# Shaping an antibody Fv against an ATP-grasp domain-containing protein

The starting design is an antibody Fv modelled against an ATP-grasp domain-containing protein from Actinomycetes, where it sits across several strands and their neighbouring loops.

Target sequence: MAKQYEIRLTVVDTAMFAVRIDAGSVAAQQDWRRDYPSLRYSLVEVADDVRAAVTTLMAALDLRFAAIDFVVDHDERWTFLEVNPNGQWAWLEDATGAPIVSAIADALTREQR

Starting design: VH: EVQLVESGGGLVQPGKSLKLSCEASGFDFGDKLMHWVRQAPGRGLESVAYIKDGSSDTKYADAVKGRFTVSRDNAKNLLFLQMNILKSEDTAMYYCARLTSEDNYWGQGTMVTVSS VL: DIQMTQSPSSLPASLGDRVTINCQASQDFTEDFNWYQQKPGKAPKLLIYYIDKLFDGVPSRFSGSGSGRDSSFTISSLESEDIGSYYCQQKDQGRLTFGPGTKLEIK

Computed backbone of the complex, before any changes:
């Protein structure tokens, strides 16, 4: 599958924050963790079919929080790569303004009830 | 060789309907995201609609939402644009297109004129 | 939705001139930002993709640059075959937005 870009999706209960990651170097194109300074970030929308599939996956894994990685092809098809229940997210909020910390705080408030 | 051939344009009165067709050849059409793009005479390019590999994966420009429907027949390599309740501002050359950094294909267009 | 502007809207130029066309989006765009050429009576052609990458078969006198909301398109030395209209275009998850166009003419 020809890759157009990658997505890191942060899921907090029903909230989903999709960050598109574009690589600026050959090393980052193979693994973006090899050259962070070359990366570009933008917030993108999550299509309804992807949202439904992720909701099902999270329920099946009994997770409220996860970082999920996808590759996206030139026809805007998202292919799942991995799910990490302990994935980091702070740099994504710093880069894009996505309100991930607020969503986590709201989720923790719901847990206390 | 890749070809996209539009048909179905013509002169119609406001409020009437037209259906455009685009026949694709020379590439694997069936799972490709496709666009309709229009250009009013003497004006710029405007995206009208796009469709992913399934009929339910469609998006429309605000100006045509509710009036136009994009669809496809993958077995016949056809892309369609059903245009209902046509207005004079819909007058344009309509292009069928595949627009990615790897595949950049345009048809030659079919002209739609909406006039009393 | 994103709004796009281009300047200038019309550009008379002489053969051999260096020509620059500018485009601005109303908000930061993704890296999928492109430049198209359209000759009179013809369908558009892709020249530049991902802001600064030359599409296959496009002469090296064409170039692009940009970041954030701003992109520039340059022809280093204008040739007679370069006459036509030029459009910037942003693509976001399949959604296309074109700039209003710049008409390039011989003086």
């Amino acid at each position: 599958m020809a890759k157009q870009y990658e997505i890191r999706l942060t899921v907090v209960d029903t909230a989903m924050f999709a960050v598109r990651i574009d690589a600026g170097s050959v090393a980052a194109q193979q693994d973006w963790r090899r050259d962070y300074p070359s990366l570009r970030y933008s917030l993108v929308e999550v299509a309804d079919d992807v949202r439904a599939a992720v909701t099902t996956l999270m329920a099946a894994l009994d997770l409220r929080f996860a970082a999920i990685d996808f590759v996206v092809d030139h026809d805007e098809r998202w292919t799942f790569l991995e799910v990490n229940p302990n994935g980091q997210w702070a740099w994504l909020e710093d880069a894009t303004g996505a309100p991930i910390v607020s969503a986590i705080a709201d989720a923790l408030t719901r847990e206390q009830r | 060789e890749v070809q996209l051939v539009e048909s179905g344009g013509g002169l119609v009165q406001p409020g009437k309907s037209l259906k455009l067709s685009c026949e694709a050849s020379g590439f694997d059409f069936g799972d490709k995201l496709m666009h309709w793009v229009r250009q009013a005479p003497g004006r710029g390019l405007e995206s009208v609609a796009y469709i992913k590999d399934g009929s339910s994966d469609t998006k429309y420009a605000d100006a045509v939402k509710g009036r136009f429907t994009v669809s496809r027949d993958n077995a016949k390599n056809l892309l369609f644009l059903q245009m209902n309740i046509l207005k004079s501002e819909d007058t344009a050359m309509y292009y069928c297109a595949r627009l990615t950094s790897e595949d950049n294909y345009w048809g030659q267009g079919t002209m739609v004129t909406v006039s009393s | 939705d994103i709004q796009m502007t281009q300047s200038p809207s019309s550009l008379p130029a002489s053969l051999g001139d260096r020509v620059t066309i500018n485009c601005q989006a109303s908000q930061d765009f993704t890296e999928d930002f492109n430049w198209y050429q359209q000759k009179p009576g013809k369908a558009p052609k892709l020249l530049i993709y991902y802001i600064d990458k030359l599409f296959d078969g496009v002469p090296s006198r064409f170039s692009g640059s940009g970041s954030g909301r701003d992109s520039s398109f340059t022809i280093s030395s204008l040739e007679s075959e370069d006459i036509g209209s030029y459009y910037c275009q942003q693509k976001d998850q399949g959604r296309l937005t074109f700039g209003p166009g710049t008409k390039l003419e011989i003086k």

All structures and outcomes here are computed predictions that no measurement has verified. Binder residues carry a VH or VL label, and numbering runs sequentially along each chain rather than by an antibody scheme.

VH gathers around the target stretch from H74 to R77. VH L33 rests against target D75 and E76, and VH K52 hydrogen-bonds to the target E76 backbone. VH R98 forms a salt bridge with target D75, as VH D31 and D53 do with target R77, while VH T100 and E102 meet target H74. On the other side, VL T30 and E31 cover target R20, D22 and R40, VL Y50 reaches target Q4, and VL Q93 lies along target V44 and E45.

## The CDR-H1 and CDR-L1 flanks

In trial 1, variant VH G30->K/VH D57->K/VL E31->P has higher predicted affinity than the start. VH K30 grazes target R77, which the glycine did not engage, and VH position 57 holds no lasting contact either way. VL P31 keeps the glutamate's packing against target D22 and R40 but gives up its salt bridge to R40. These contacts do not explain the gain, and no single substitution can take the credit. All three carry forward as the running best.

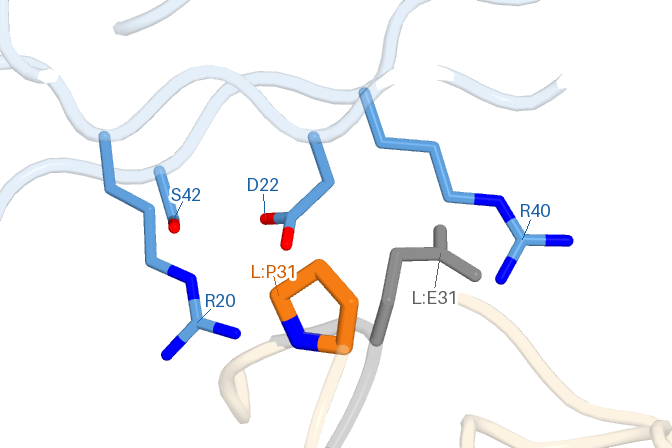
VL E31->P beside target R20, D22, R40 and S42, with the old side chain gray, the new one orange and target residues blue. Each close-up shows one of several predicted models, with close polar atoms joined by dashes; the text follows the consensus of the predictions, so the two can differ.

In trial 2, VH K32->I renders the binder neither more nor less potent in predicted binding. The CDR-H1 lysine only brushes target D75 and R77, whereas isoleucine settles against D75, and VH K57 picks up target D49. Added contact need not bring an advantage, and the lysine stays.

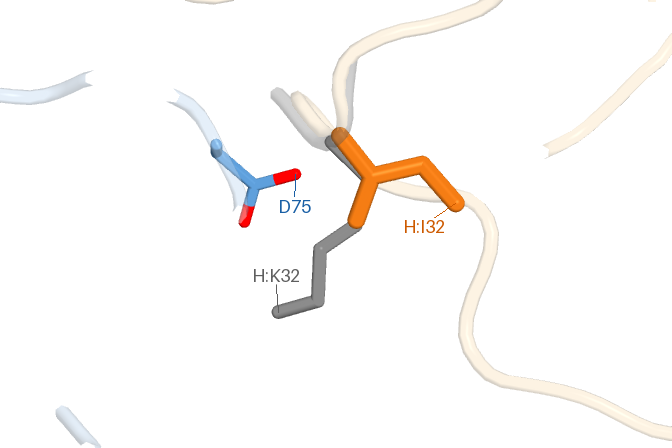
VH K32->I beside target D75.

With VH L33->R, trial 3 is predicted to give a far weaker hit than the running best. The leucine lies against target D75 and E76 while its backbone hydrogen-bonds to D75. Arginine might seem a natural partner for these acids, yet the variant cannot be placed reliably on the target. One inference is that this spot needs leucine's compact, nonpolar shape more than an opposite charge.

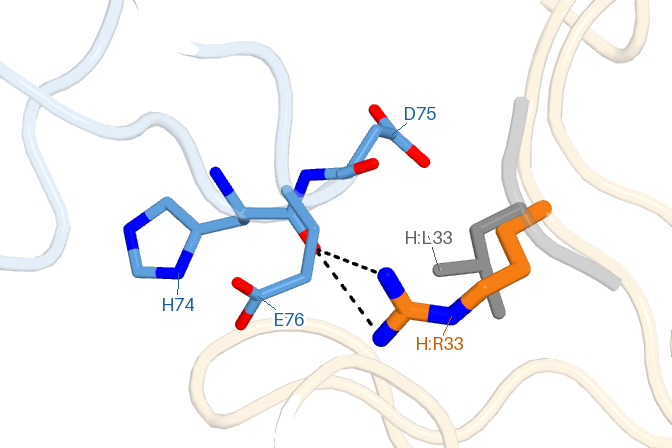
VH L33->R with target H74, D75 and E76.

## Around the target's H74 to R77 stretch

Once VH E102->Y is in place in trial 4, the binder is expected to bind as before. The CDR-H3 glutamate both touches and hydrogen-bonds to target H74. Tyrosine keeps only the packing, while VH K52 gains contact with target E76. The hydrogen bond therefore looks dispensable, and the running best is unchanged.

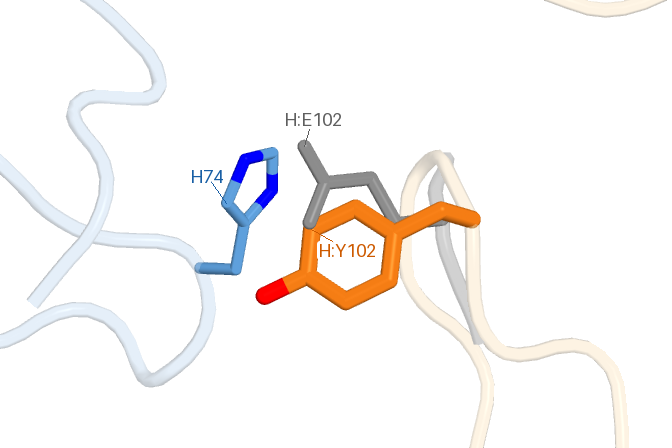
VH E102->Y beside target H74.

The predicted binding verdict for VH K30->Q in trial 5 is steady. Glutamine loses the lysine's glancing contact with target R77 at no evident cost, which suggests that this edge of CDR-H1 does not need a positive charge. VH K30 remains.

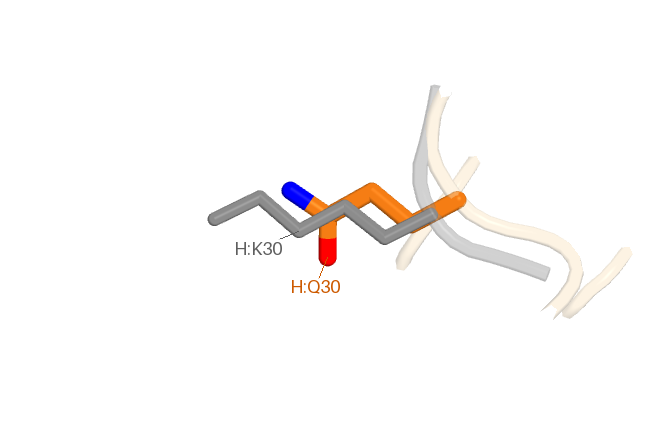
VH K30->Q, with no target residue near enough to draw.

Trial 6, variant VL G94->H, has lower predicted affinity than the running best. The CDR-L3 glycine only skims target E76, while histidine presses against it. VL Q93 also meets that glutamate and VL T30 gains target S42, but VH L33 loses its contact with target E76. The added bulk may disturb how the two chains share this residue, so glycine is kept.

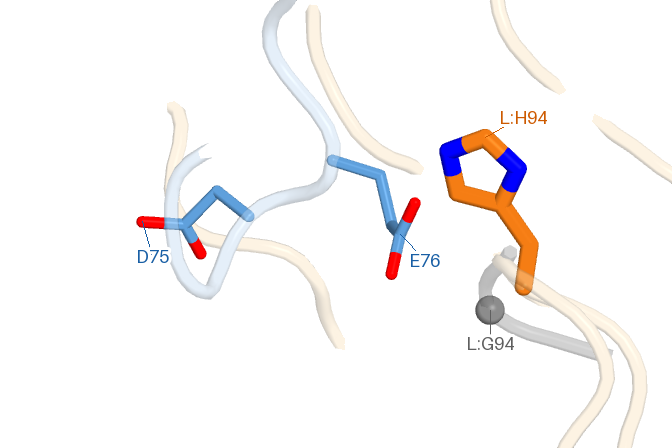
VL G94->H near target D75 and E76.

In trial 7, VH K52->N renders the binder less potent in modelled binding. The CDR-H2 lysine donates a hydrogen bond to the backbone of target E76, whereas asparagine makes no lasting contact, probably because it is too short. A salt bridge between VL D52 and target R40 also disappears, so the cost may extend beyond one bond. The lysine stays.

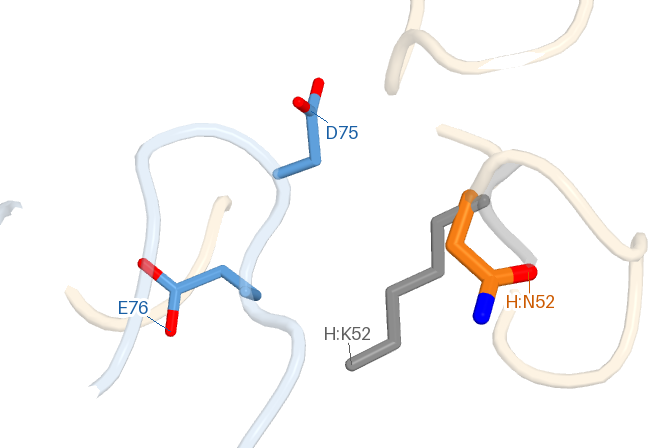
VH K52->N near target D75 and E76.

## The target's V44, R77 and W78 region

With VL Q93->V, trial 8 gives a stronger predicted hit than the running best. The CDR-L3 glutamine touches target V44 and hydrogen-bonds to the backbone of target E45. Valine forfeits that bond but nestles against target V44, E45 and W78, and a small branched hydrocarbon plausibly suits this partly nonpolar patch better than a flexible amide.

The surroundings adjust too. VH S101 takes over hydrogen bonding to target H74 from VH E102, VH K52 replaces VH L33 in packing against target E76, and VL T30 meets target S42. This variant becomes the running best.

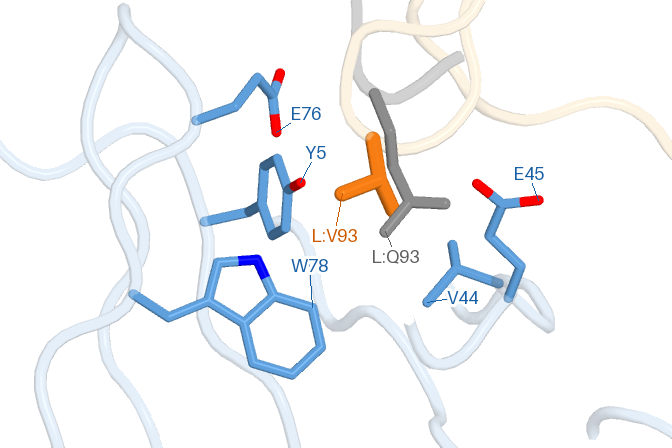
VL Q93->V among target Y5, V44, E45, E76 and W78.

Once VH D31->N is introduced in trial 9, the binder is predicted to hold the target as before. The aspartate paired with target R77 at the start but has no persistent contact in the running best. Asparagine bonds to that arginine through its backbone, and VH K52 gains a salt bridge with target D49. Neither brings a clear benefit, so VH D31 remains.

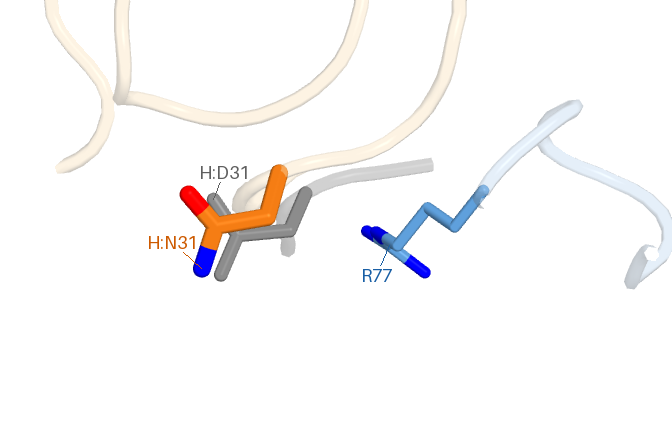
VH D31->N beside target R77.

## The strand face at target R20, D22 and R40

For VL Y50->K in trial 10, the computed binding verdict is steady. The CDR-L2 tyrosine hydrogen-bonds to target D22, while lysine loses that bond and puts a positive charge near target R20. CDR-L1 also sheds some packing. A restored hydrogen bond from VH E102 to target H74 may partly compensate, but the substitution is not carried forward.

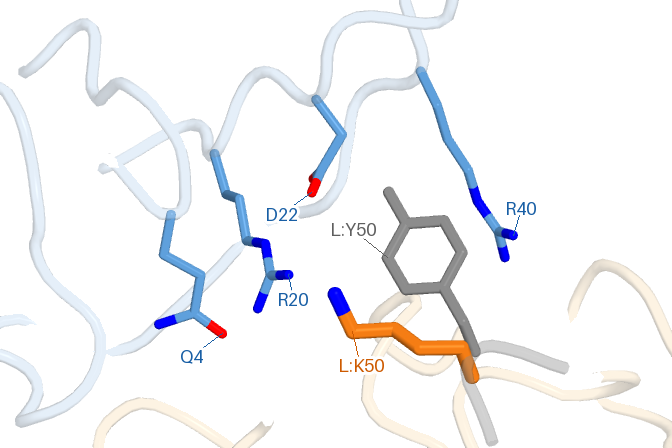
VL Y50->K with target Q4, R20, D22 and R40.

In trial 11, variant VL P31->R has predicted affinity similar to the running best. Arginine lies against target D22 and R40 as proline does, without forming a salt bridge to the aspartate. New hydrogen bonds join the VL F29 backbone to target R40 and VL Y50 to target Q4, while VL T30 leaves target S42. The exchange appears even, and proline stays.

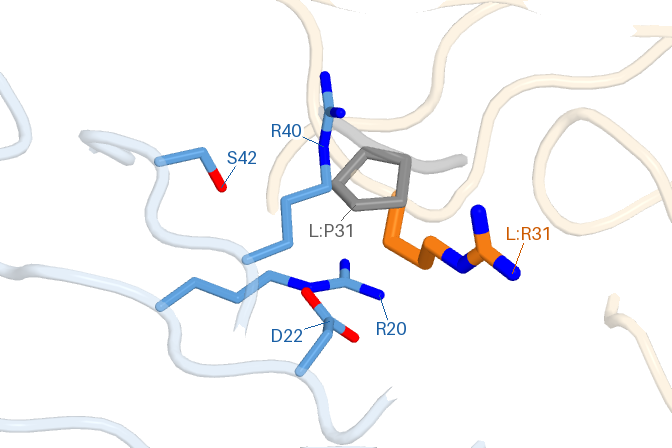
VL P31->R facing target R20, D22, R40 and S42.

In trial 12, VL P31->A leaves the binder's predicted binding potency about where it was. Alanine makes only light contact with target R20, D22 and S42, in place of proline's firmer packing. Proline is retained, but since both a long and a tiny side chain match it, its ring seems inessential.

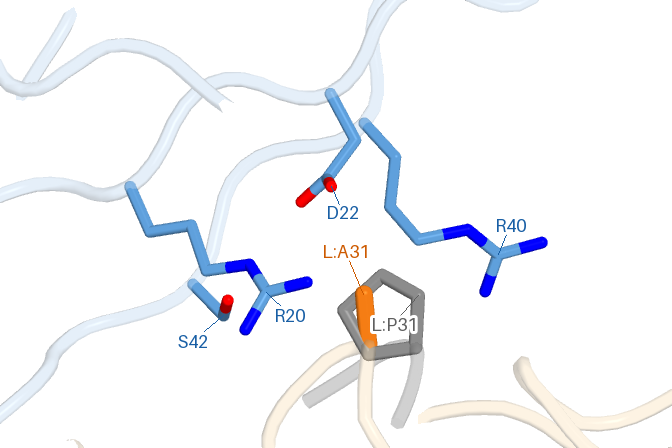
VL P31->A facing target R20, D22, R40 and S42.

The binder with VL D32->W, in trial 13, is a far weaker predicted hit than the running best. The aspartate forms a salt bridge with target R20, although it also sits near the like charge of target E76. With tryptophan, no dependable binding arrangement emerges. Lost charge pairing, excess bulk or both could be responsible, and the aspartate is kept.

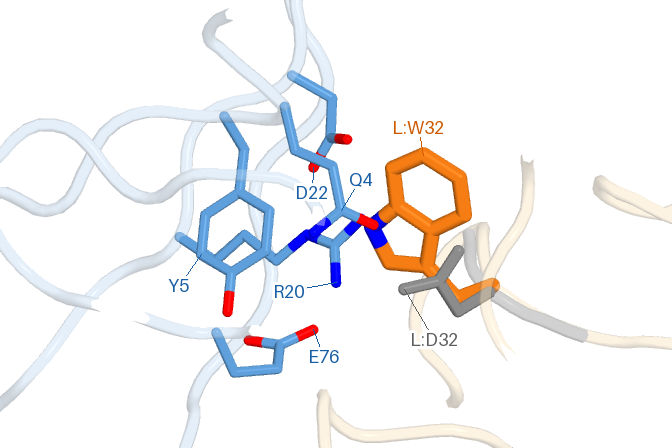
VL D32->W, overlaid on the earlier design's pose, with target Q4, Y5, R20, D22 and E76.

## CDR-L1 and its surroundings

Once VH K30->S/VL P31->R/VL F55->Y is applied in trial 14, the binder is expected to bind as before. VH position 30 and VL position 55 have no regular target partner before or after, and VL R31 again covers target D22 and R40. Elsewhere, gains such as a salt bridge from VH K52 to target D49 accompany the loss of the bond between VH S101 and target H74. None of these substitutions is kept.

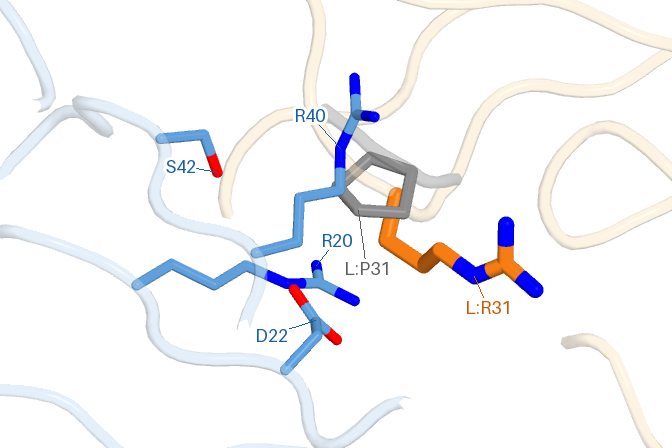
VL P31->R with target R20, D22, R40 and S42.

The predicted binding verdict for VL T30->S/VL P31->Q/VL D92->E in trial 15 is a worsening. VL S30 touches target R20 where threonine touched target S42, and VL Q31 keeps target D22 but loses R40. In CDR-L3, VL E92 retains contact with target V44 and trades an unfavorable charge approach to target E45 for a hydrogen bond to its backbone. That trade looks helpful, so the altered CDR-L1 packing may be the cost, but the trial cannot separate the effects. The running best stands.

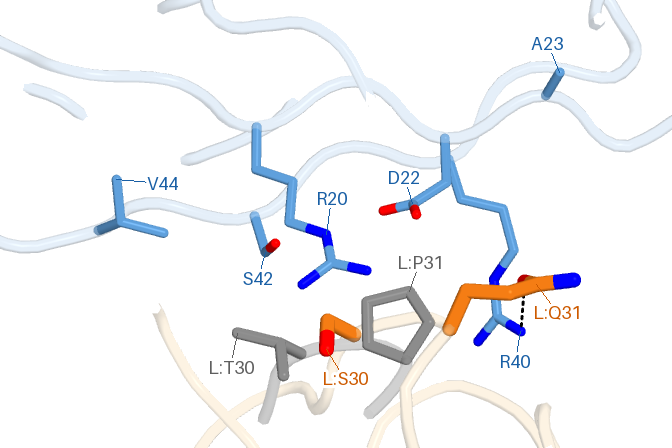
VL T30->S/VL P31->Q near target R20, D22, R40 and S42.

In trial 16, variant VL F33->L has higher predicted affinity than the running best. Neither side chain engages the target consistently, and the neighbours actually lose contacts: VL T30 with target S42, and VL P31 with target D22. The contacts thus leave the gain unexplained, though a smaller hydrophobic residue might let CDR-L1 settle more comfortably. The substitution is kept.

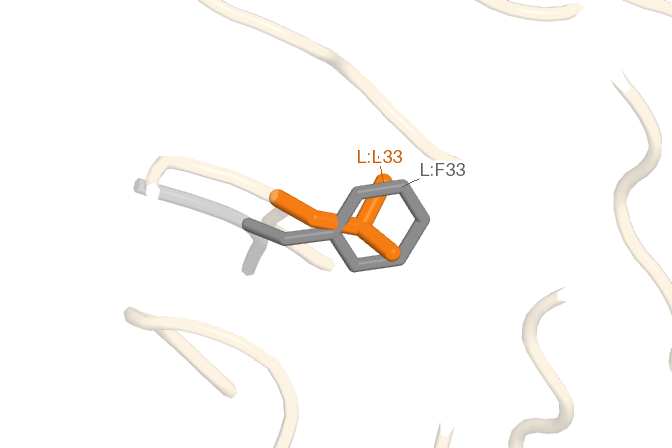
VL F33->L, with no target residue near enough to draw.

## The whole interface

The best design carries VH G30->K/VH D57->K/VL E31->P/VL F33->L/VL Q93->V. It is predicted to bind far better than the start, with moderate confidence in the modelled interface.

Final design: VH: EVQLVESGGGLVQPGKSLKLSCEASGFDFKDKLMHWVRQAPGRGLESVAYIKDGSSKTKYADAVKGRFTVSRDNAKNLLFLQMNILKSEDTAMYYCARLTSEDNYWGQGTMVTVSS VL: DIQMTQSPSSLPASLGDRVTINCQASQDFTPDLNWYQQKPGKAPKLLIYYIDKLFDGVPSRFSGSGSGRDSSFTISSLESEDIGSYYCQQKDVGRLTFGPGTKLEIK

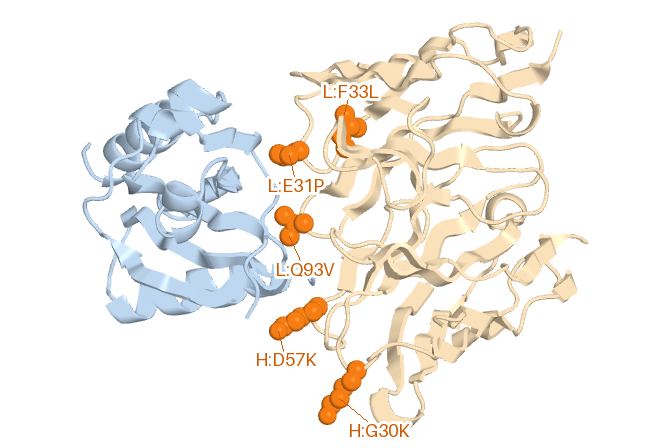
The final complex, with the target pale blue, the binder pale orange and side chains that differ from the start as orange spheres.

The predictions favor a binder that answers this target's charges with opposite ones. VH D53 pairs with target R77, VH R98 with target D75, VL K91 with target E76, VL R95 with target E45 and VL D32 with target R20, although only the last of these positions is tested by substitution. They also favor leucine at VH 33, the long reach of lysine at VH 52, a compact nonpolar valine at VL 93 against target V44 and W78, and leucine over phenylalanine at VL 33.

VH 30 and VL 31 tolerate several side chains with little predicted effect. The changes to avoid are arginine at VH 33, tryptophan in place of VL D32, histidine's bulk at VL G94, shortening VH K52 to asparagine, and the combination VL T30->S/VL P31->Q/VL D92->E.